# Reading a minibinder interface on a STAS domain

A lone tyrosine, the only aromatic residue in the site, sits on a helix beside a strand of the target, a STAS domain-containing protein from Pseudonocardia. The binder is a 68-residue miniprotein. All structures and binding effects here are computational estimates, and only experiments could confirm them.

Target sequence: MTNPQGCRLEIEVGERTLVRLSGELDAPDTRSARKLLTAYIRAGTTIVVDLAGVTRVDPSGLAALVDLHELARQQDSRLVVVTGEGGGPAHRALEAAGLTGTVDVRQVLMDG

Starting binder: QEELVDPEYDRETGRVKIEVDLRGLRDEKTKDRLIRALLRKIAEFAEDGDGPHPFVEHLLAIVKALLA

Structure prediction before any mutation:
């Protein structure tokens, strides 16, 4: 079922934490996603945020990614953002905001 | 009544997979149902398990985040 005004989040935890988001990421959903993702930022971990299924990212979503990046640095953790092969809405939004040099942004999953 | 979470644990790899509809978390009644489903899953796994498991710890981490 599609929810054009909502977002789904899938968390898979193993040697690294993979978080897949899909749908539109608005401010309320961004706040919820941030809370859940923060629970998995720990020393010695890598958190991969896969935005390939996200059709729209607004400024709150971009701000959240920056905040999570900084938190990961402070906690001796690593945040990697995956935007999907060929880029996409999330990649273009990050590029337009000048964040691809700050946040570790990739088009494909590592080890994958 | 649909669950918002369908947690999975792969005993061979130790991987935990959890799916959450973020839109449901805006509604307190739906959030309460999610928390209760997570707690039920924790209890079910604990009955079958060998004590503390990564699966239980991850489900608890989500419950704590939702309660904060």
């Amino acid at each position: 079922m599609t929810n054009p005004q909502g977002c789904r989040l899938e968390i898979e935890v193993g040697e690294r934490t993979l978080v897949r988001l899909s749908g539109e990421l608005d401010a309320p959903d961004t706040r919820s996603a941030r809370k859940l993702l923060t629970a998995y930022i720990r020393a010695g971990t890598t958190i991969v945020v896969d935005l390939a299924g996200v059709t729209r990212v607004d400024p709150s979503g971009l701000a959240a990614l920056v905040d999570l990046h900084e938190l990961a640095r402070q906690q001796d953790s690593r945040l990697v953002v995956v935007t999907g092969e060929g880029g996409g809405p999330a990649h273009r939004a990050l590029e337009a905001a000048g964040l691809t040099g700050t946040v570790d942004v990739r088009q494909v999953l590592m080890d994958g | 009544q649909e669950e918002l979470v369908d947690p999975e644990y792969d005993r061979e790899t130790g991987r935990v997979k959890i799916e959450v509809d973020l839109r449901g978390l805006r509604d307190e009644k739906t959030k309460d149902r999610l928390i209760r489903a997570l707690l039920r899953k924790i209890a079910e796994f604990a009955e079958d398990g060998d004590g503390p498991h990564p699966f239980v710890e991850h489900l608890l981490a989500i419950v704590k985040a939702l309660l904060a």

The binder's second strand pairs with the target's strand through backbone hydrogen bonds. Its first helix lies near target Asp29 and Ser32, and its third meets target Leu36 and that tyrosine, Tyr40. Every substitution is made in the binder, and each trial is compared with the parent sequence, meaning the best design so far.

## The paired strand and first helix

Q: Binder Val16 makes a backbone hydrogen bond with target Val13. Binder Leu22 does likewise with target Cys7 and nestles among Cys7, Leu9, Asp29, Ser32 and Ala33. What follows from Val16→Asn with Leu22→Ile?

A: Predicted affinity decreases, and no reliable bound arrangement emerges. Asparagine generally suits strands poorly, and isoleucine's branch near the backbone may fit the first helix less well. Either could be responsible.

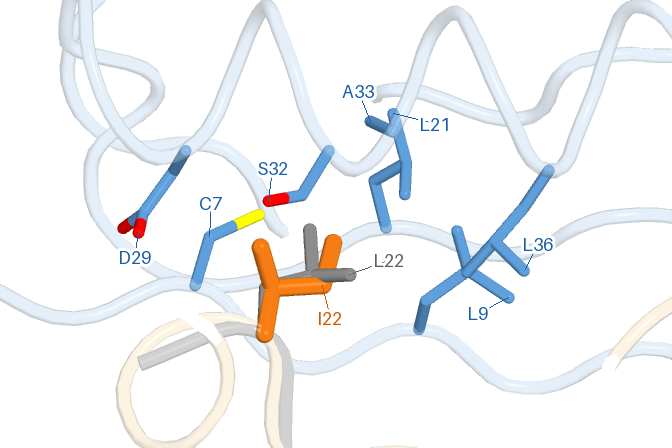
Leu22→Ile near target Cys7, Leu9, Asp29 and Ala33, with the old side chain gray, the new one orange and target residues blue. These views use one predicted model apiece and draw its polar contacts as dashes; some don't hold up in repeat predictions, and the text doesn't count them.

Q: Binder Asp21 only grazes target Cys7 and Arg8. What does Asp21→Leu do?

A: Predicted affinity increases, making this the parent sequence. Leu21 rests against target Gln5, while binder Arg23 trades its contacts with target Gln5 and Gly6 for a backbone hydrogen bond to Asp29. Leucine may be easier to shield from water here than a charged carboxylate.

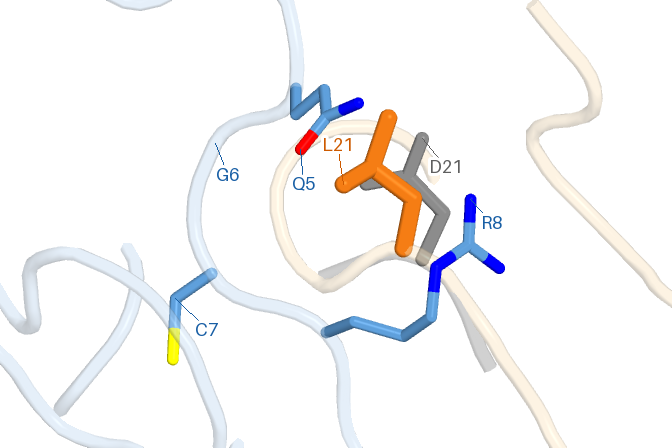
Asp21→Leu beside target Gln5, Gly6, Cys7 and Arg8.

Q: Binder Val16 pairs with target Val13, and binder Lys17 forms a salt bridge with target Glu10. How does Val16→Leu with Lys17→Ala fare?

A: Predicted affinity decreases, and the binder's placement becomes uncertain. Alanine cannot keep the salt bridge, and leucine may crowd position 16, but this trial cannot separate those effects.

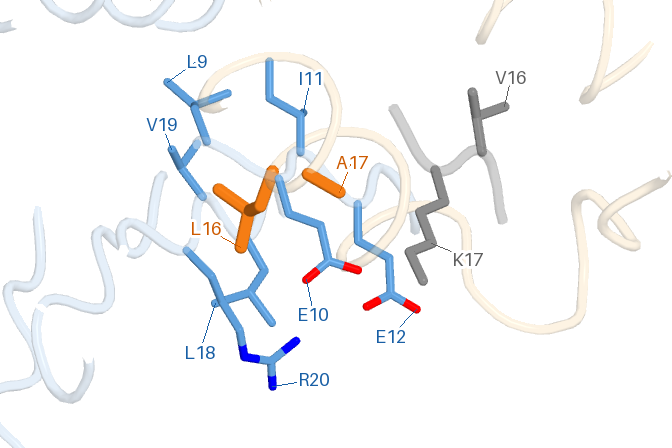
Val16→Leu and Lys17→Ala, overlaid on the parent's pose, near target Glu10, Ile11 and Glu12.

Q: Binder Leu22 touches target Cys7, Leu9, Asp29 and Ala33, while binder Leu25 leans on target Ser32 and Leu36. What about Leu22→Asn with Leu25→Phe?

A: Predicted affinity decreases sharply, with no dependable complex to inspect. Plausibly, a polar amide is a poor replacement for leucine in a partly hydrophobic hollow, or the added ring is too bulky.

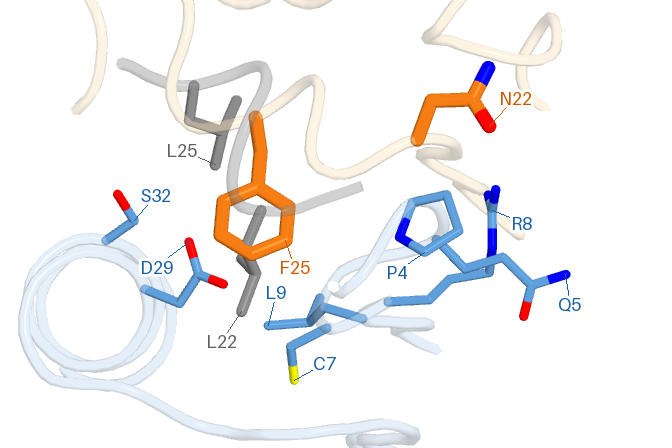
Leu22→Asn and Leu25→Phe, overlaid on the parent's pose, near target Cys7, Leu9, Asp29 and Ser32.

Q: Binder Arg15 has a salt bridge to target Glu12. Binder Arg26 has another to target Asp29 and touches Pro28. Where does Arg15→Ile with Arg26→Ser lead?

A: Predicted affinity is essentially unchanged, so the parent sequence stays. Ile15 still contacts target Glu12, Ser26 merely brushes target Pro28 and Ser32, and binder Lys17 loses target Glu10. These salt bridges seem to contribute little overall, perhaps because water competes for the charges.

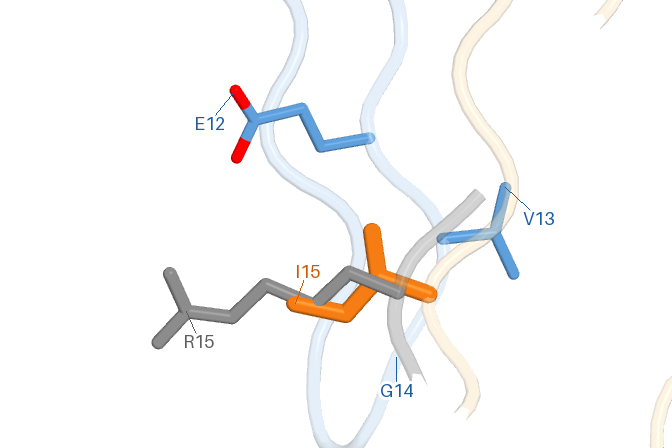
Arg15→Ile beside target Glu12, Val13 and Gly14.

## The third helix and neighboring contacts

Q: Binder Arg23 hydrogen-bonds with target Asn3 and Asp29, and binder Ile62 lies against target Tyr40. What comes of Arg23→Lys with Ile62→Phe?

A: Predicted affinity increases greatly, and both substitutions are kept. Lys23 makes only glancing contacts, whereas Phe62 reaches target Ile11 and Leu36, although binder Leu66 loses its contact with the latter. A ring filling hydrophobic space between the target's strand and helix is an attractive explanation, but neither substitution is tested alone.

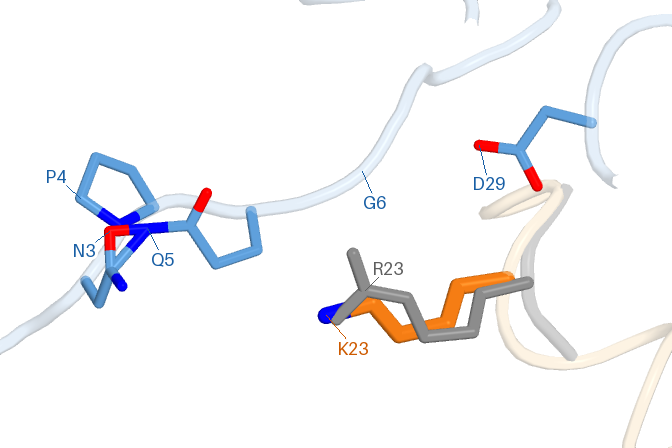
Arg23→Lys near target Asn3, Gln5, Gly6 and Asp29.

Q: Binder Pro54, in the third helix, has no consistent contact with the target. Does Pro54→Arg matter?

A: Predicted affinity decreases. Arg54 reaches target Val13 and Gly14, but binder Glu2 loses a backbone hydrogen bond to target Arg8. Proline may help set the helix's shape, a role that extra contacts need not replace.

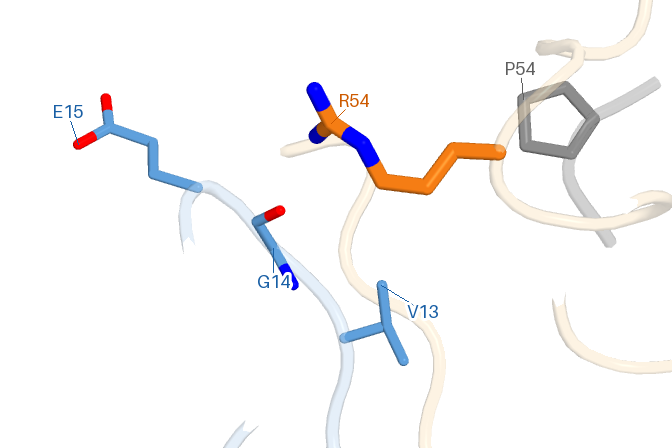
Pro54→Arg near target Val13, Gly14 and Glu15.

Q: Binder Val16 meets target Val13 backbone to backbone. What happens with Val16→Ala alone?

A: Predicted affinity increases, and Ala16 joins the parent sequence. The strand pairing persists, and binder His58 gains a hydrogen bond to the backbone of target Ile11. A smaller side chain may let the third helix settle closer, consistent with the poorer results of the trials containing Asn16 or Leu16.

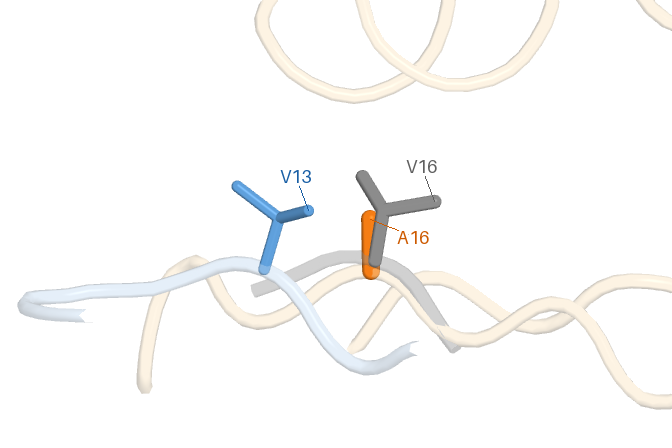
Val16→Ala opposite target Val13.

Q: Binder Glu19 forms a salt bridge with target Arg8 but sits near the like-charged Glu10. Binder Arg26 bridges to target Asp26 and Asp29 and touches Pro28. What is the effect of Glu19→Leu with Arg26→Gly?

A: The pair decreases predicted affinity. Leu19 touches target Glu10 but cannot bridge to Arg8, and Gly26 makes no lasting contact. Binder Lys23 takes over the target aspartates, apparently without making up the loss. Glycine may also loosen the first helix.

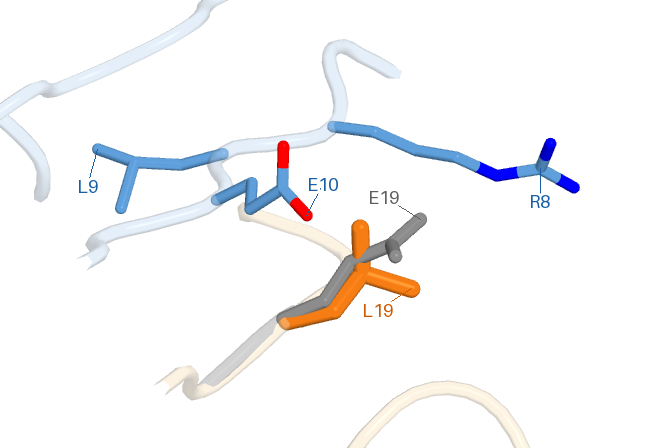
Glu19→Leu beside target Arg8, Leu9 and Glu10.

## Around the tyrosine and along the strand

Q: Binder Leu21 contacts target Gly6 and Arg8, and binder Ala61 faces target Tyr40. How does the design respond to Leu21→Lys with Ala61→Tyr?

A: There is a large decrease in predicted affinity. Tyr61 keeps target Tyr40 and adds a hydrogen bond to Arg42, while Lys21 retains only target Arg8. Positive charge beside that arginine, or excess bulk at position 61, might outweigh the new bond.

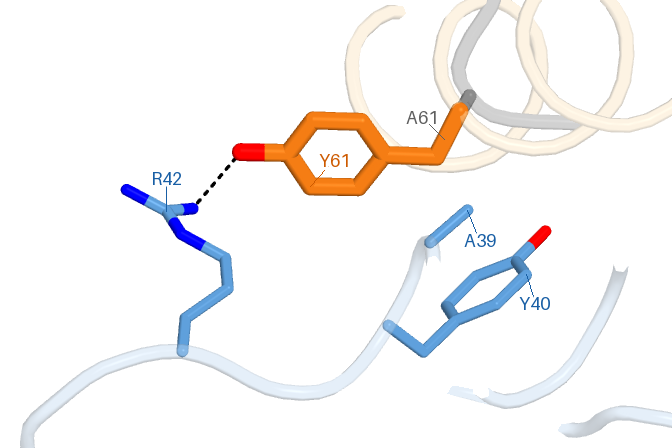
Ala61→Tyr near target Ala39, Tyr40 and Arg42.

Q: Binder Lys17 pairs its charge with target Glu10, and binder Ala61 touches target Tyr40. What do Lys17→Arg and Ala61→Thr bring?

A: Predicted affinity increases, and both are carried forward. Arg17 preserves the salt bridge, Thr61 covers target Ala39 as well as Tyr40, and binder Phe62 gains a backbone hydrogen bond to that tyrosine. Modest growth at position 61 may improve the fit, though the arginine could also contribute.

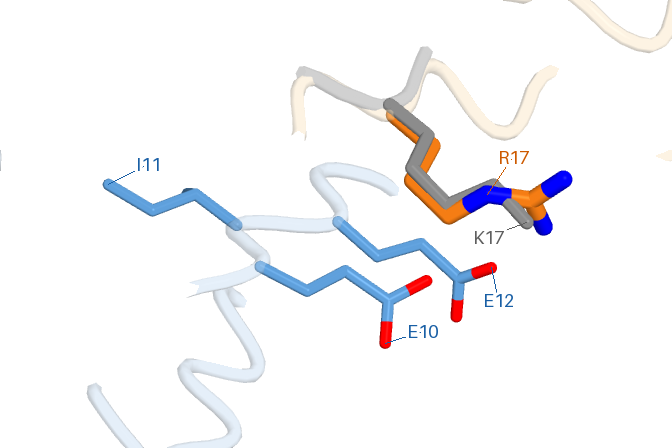
Lys17→Arg beside target Glu10, Ile11 and Glu12.

Q: Binder Arg15 now lies against target Glu12 without a salt bridge. What does Arg15→Lys do?

A: Predicted affinity stays about level, and the parent sequence is retained. Lys15 makes the same contact, suggesting again that this position is tolerant.

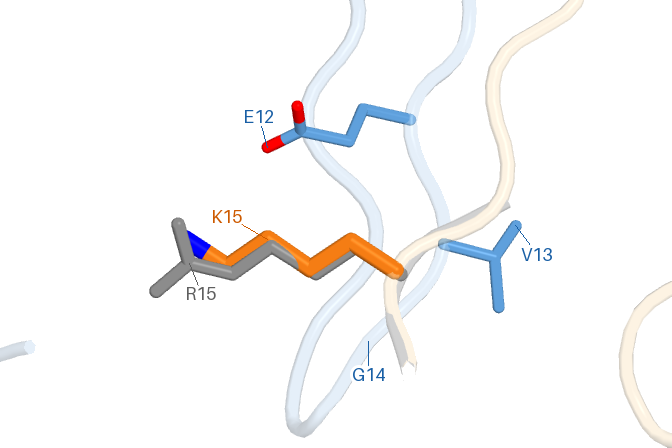
Arg15→Lys near target Glu12, Val13 and Gly14.

Q: Binder Lys23 skims target Asn3, Pro4, Gly6 and Asp29, while binder Thr61 sits on target Ala39 and Tyr40. What follows from Lys23→Ser with Thr61→Tyr?

A: Predicted affinity decreases steeply. Tyr61 again bonds to target Arg42, but binder Phe62 loses its bond to target Tyr40, and binder Arg26 its bridge to target Asp26. Both trials containing Tyr61 fare badly, which casts suspicion on its bulk, although each includes another substitution.

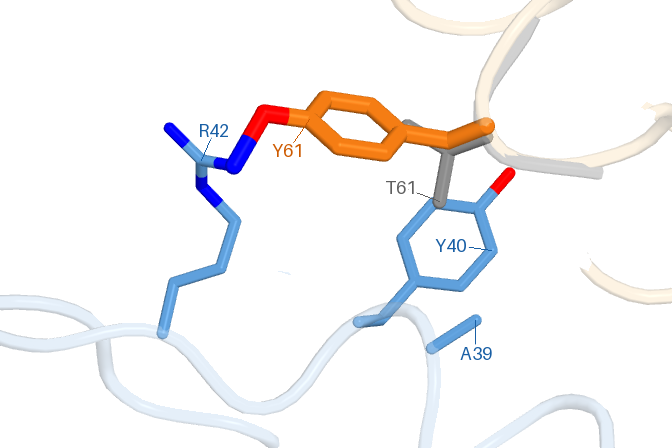
Thr61→Tyr beside target Ala39, Tyr40 and Arg42.

## The hydrophobic patch and its polar rim

Q: Binder Ala16 pairs with target Val13. Binder Phe62 contacts target Ile11 and Leu36, with a backbone hydrogen bond to Tyr40. What about Ala16→Leu with Phe62→Leu?

A: Predicted affinity decreases greatly. The strand pairing survives and Leu62 touches the same hydrophobic residues, but the Tyr40 bond disappears and binder His58 loses its hold on target Ile11. This fits a preference for a small residue at 16, a ring at 62, or both.

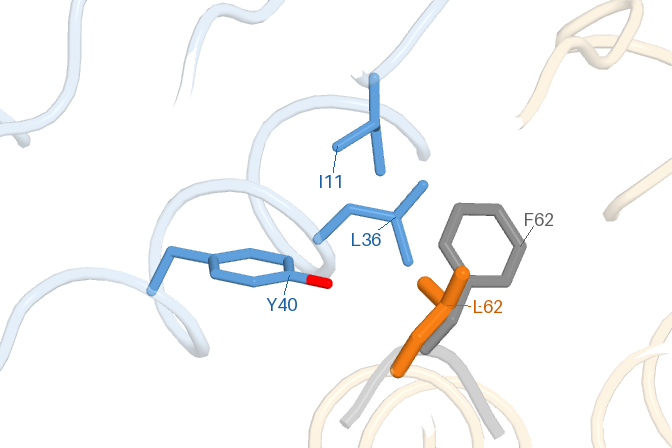
Phe62→Leu among target Ile11, Leu36 and Tyr40.

Q: Binder Leu66 is back in contact with target Leu36. How does Leu66→Gln fare?

A: Predicted affinity decreases. Gln66 scarcely reaches target Lys35 and Leu36. As this is the only substitution, it suggests that the target's leucine is better covered by a hydrocarbon side chain than by a polar amide.

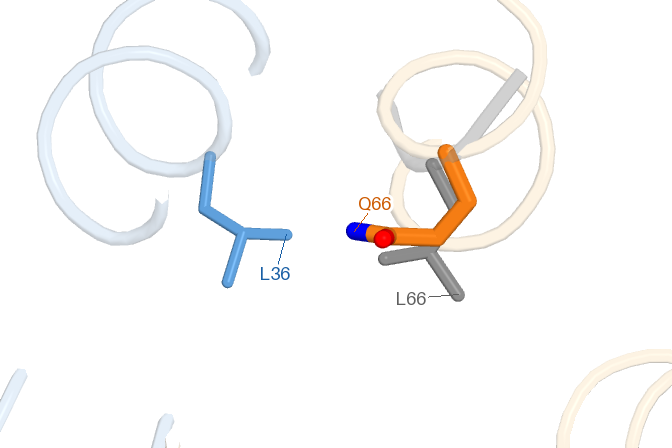
Leu66→Gln beside target Leu36.

Q: Binder Glu19 is attracted by target Arg8 and repelled by Glu10. Binder Arg26 touches target Pro28 and bridges to Asp26 and Asp29. Where does Glu19→Asn with Arg26→Asn lead?

A: Predicted affinity increases, giving a new parent sequence. Asn19 hydrogen-bonds to target Arg8 and Glu10, and Asn26 to target Asp29 and Ser32. Binder Lys23 picks up target Asp26. A neutral amide can both donate and accept hydrogen bonds, which probably suits this mixed surface and relieves repulsion at position 19, though each substitution's share is unknown.

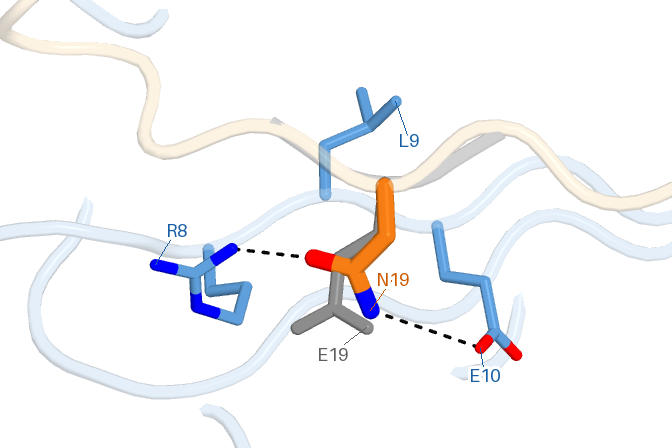
Glu19→Asn opposite target Arg8, Leu9 and Glu10.

Q: Binder Ile18 pairs through its backbone with target Ile11, and binder Ala65 touches target Leu36. What comes of Ile18→His with Ala65→Met?

A: A large decrease in predicted affinity follows, and the binder can no longer be placed reliably. With no contacts to consult, the cause is uncertain: histidine may disturb the strand, or methionine may crowd the target's helix.

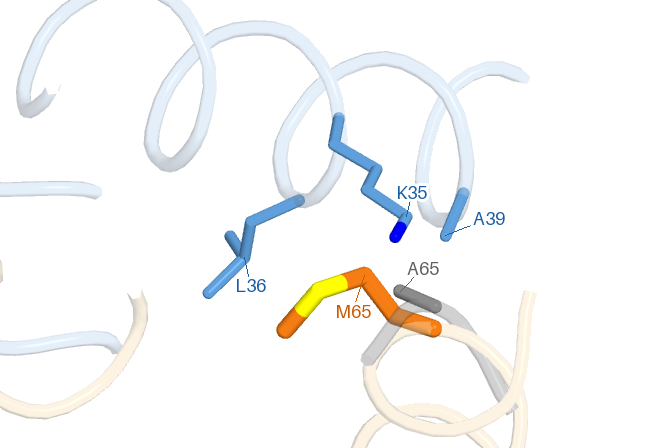
Ala65→Met near target Lys35, Leu36 and Ala39.

## The whole interface

The best design carries Val16→Ala, Lys17→Arg, Glu19→Asn, Asp21→Leu, Arg23→Lys, Arg26→Asn, Ala61→Thr and Ile62→Phe. Its predicted affinity is far above that of the starting binder, and its interface is modelled with confidence.

Final binder: QEELVDPEYDRETGRARINVLLKGLNDEKTKDRLIRALLRKIAEFAEDGDGPHPFVEHLLTFVKALLA

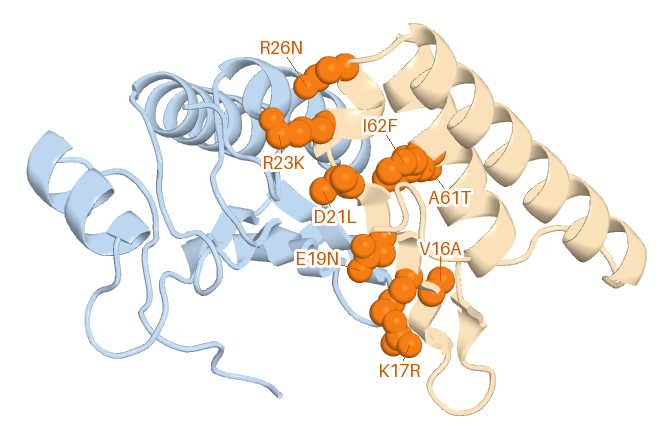
The final complex, with the target pale blue, the binder pale orange and side chains that differ from the start as orange spheres.

The predictions favor a binder whose backbone at positions 16, 18, 20 and 22 pairs with target Val13, Ile11, Leu9 and Cys7. Alanine at 16 and leucine at 21 are each supported by a single substitution. The hydrophobic Ile18, Leu22 and Leu25 seem worth keeping, although they are only changed in pairs.

On the third helix, the favored pattern is an aromatic Phe62 against target Ile11 and Leu36, a hydrophobic Leu66 beside it, and a compact Thr61 against target Ala39 and Tyr40. Binder His58, never varied, links the target's strand to that tyrosine. Around the polar rim, the predictions favor asparagines together at 19 and 26, with positive residues at 17 and 23 near target carboxylates, while position 15 is permissive.

They argue against arginine in place of Pro54 and glutamine at 66. Less directly, they discourage larger side chains at 16, tyrosine at 61, and removing the hydrogen-bonding side chains at 19 and 26 together.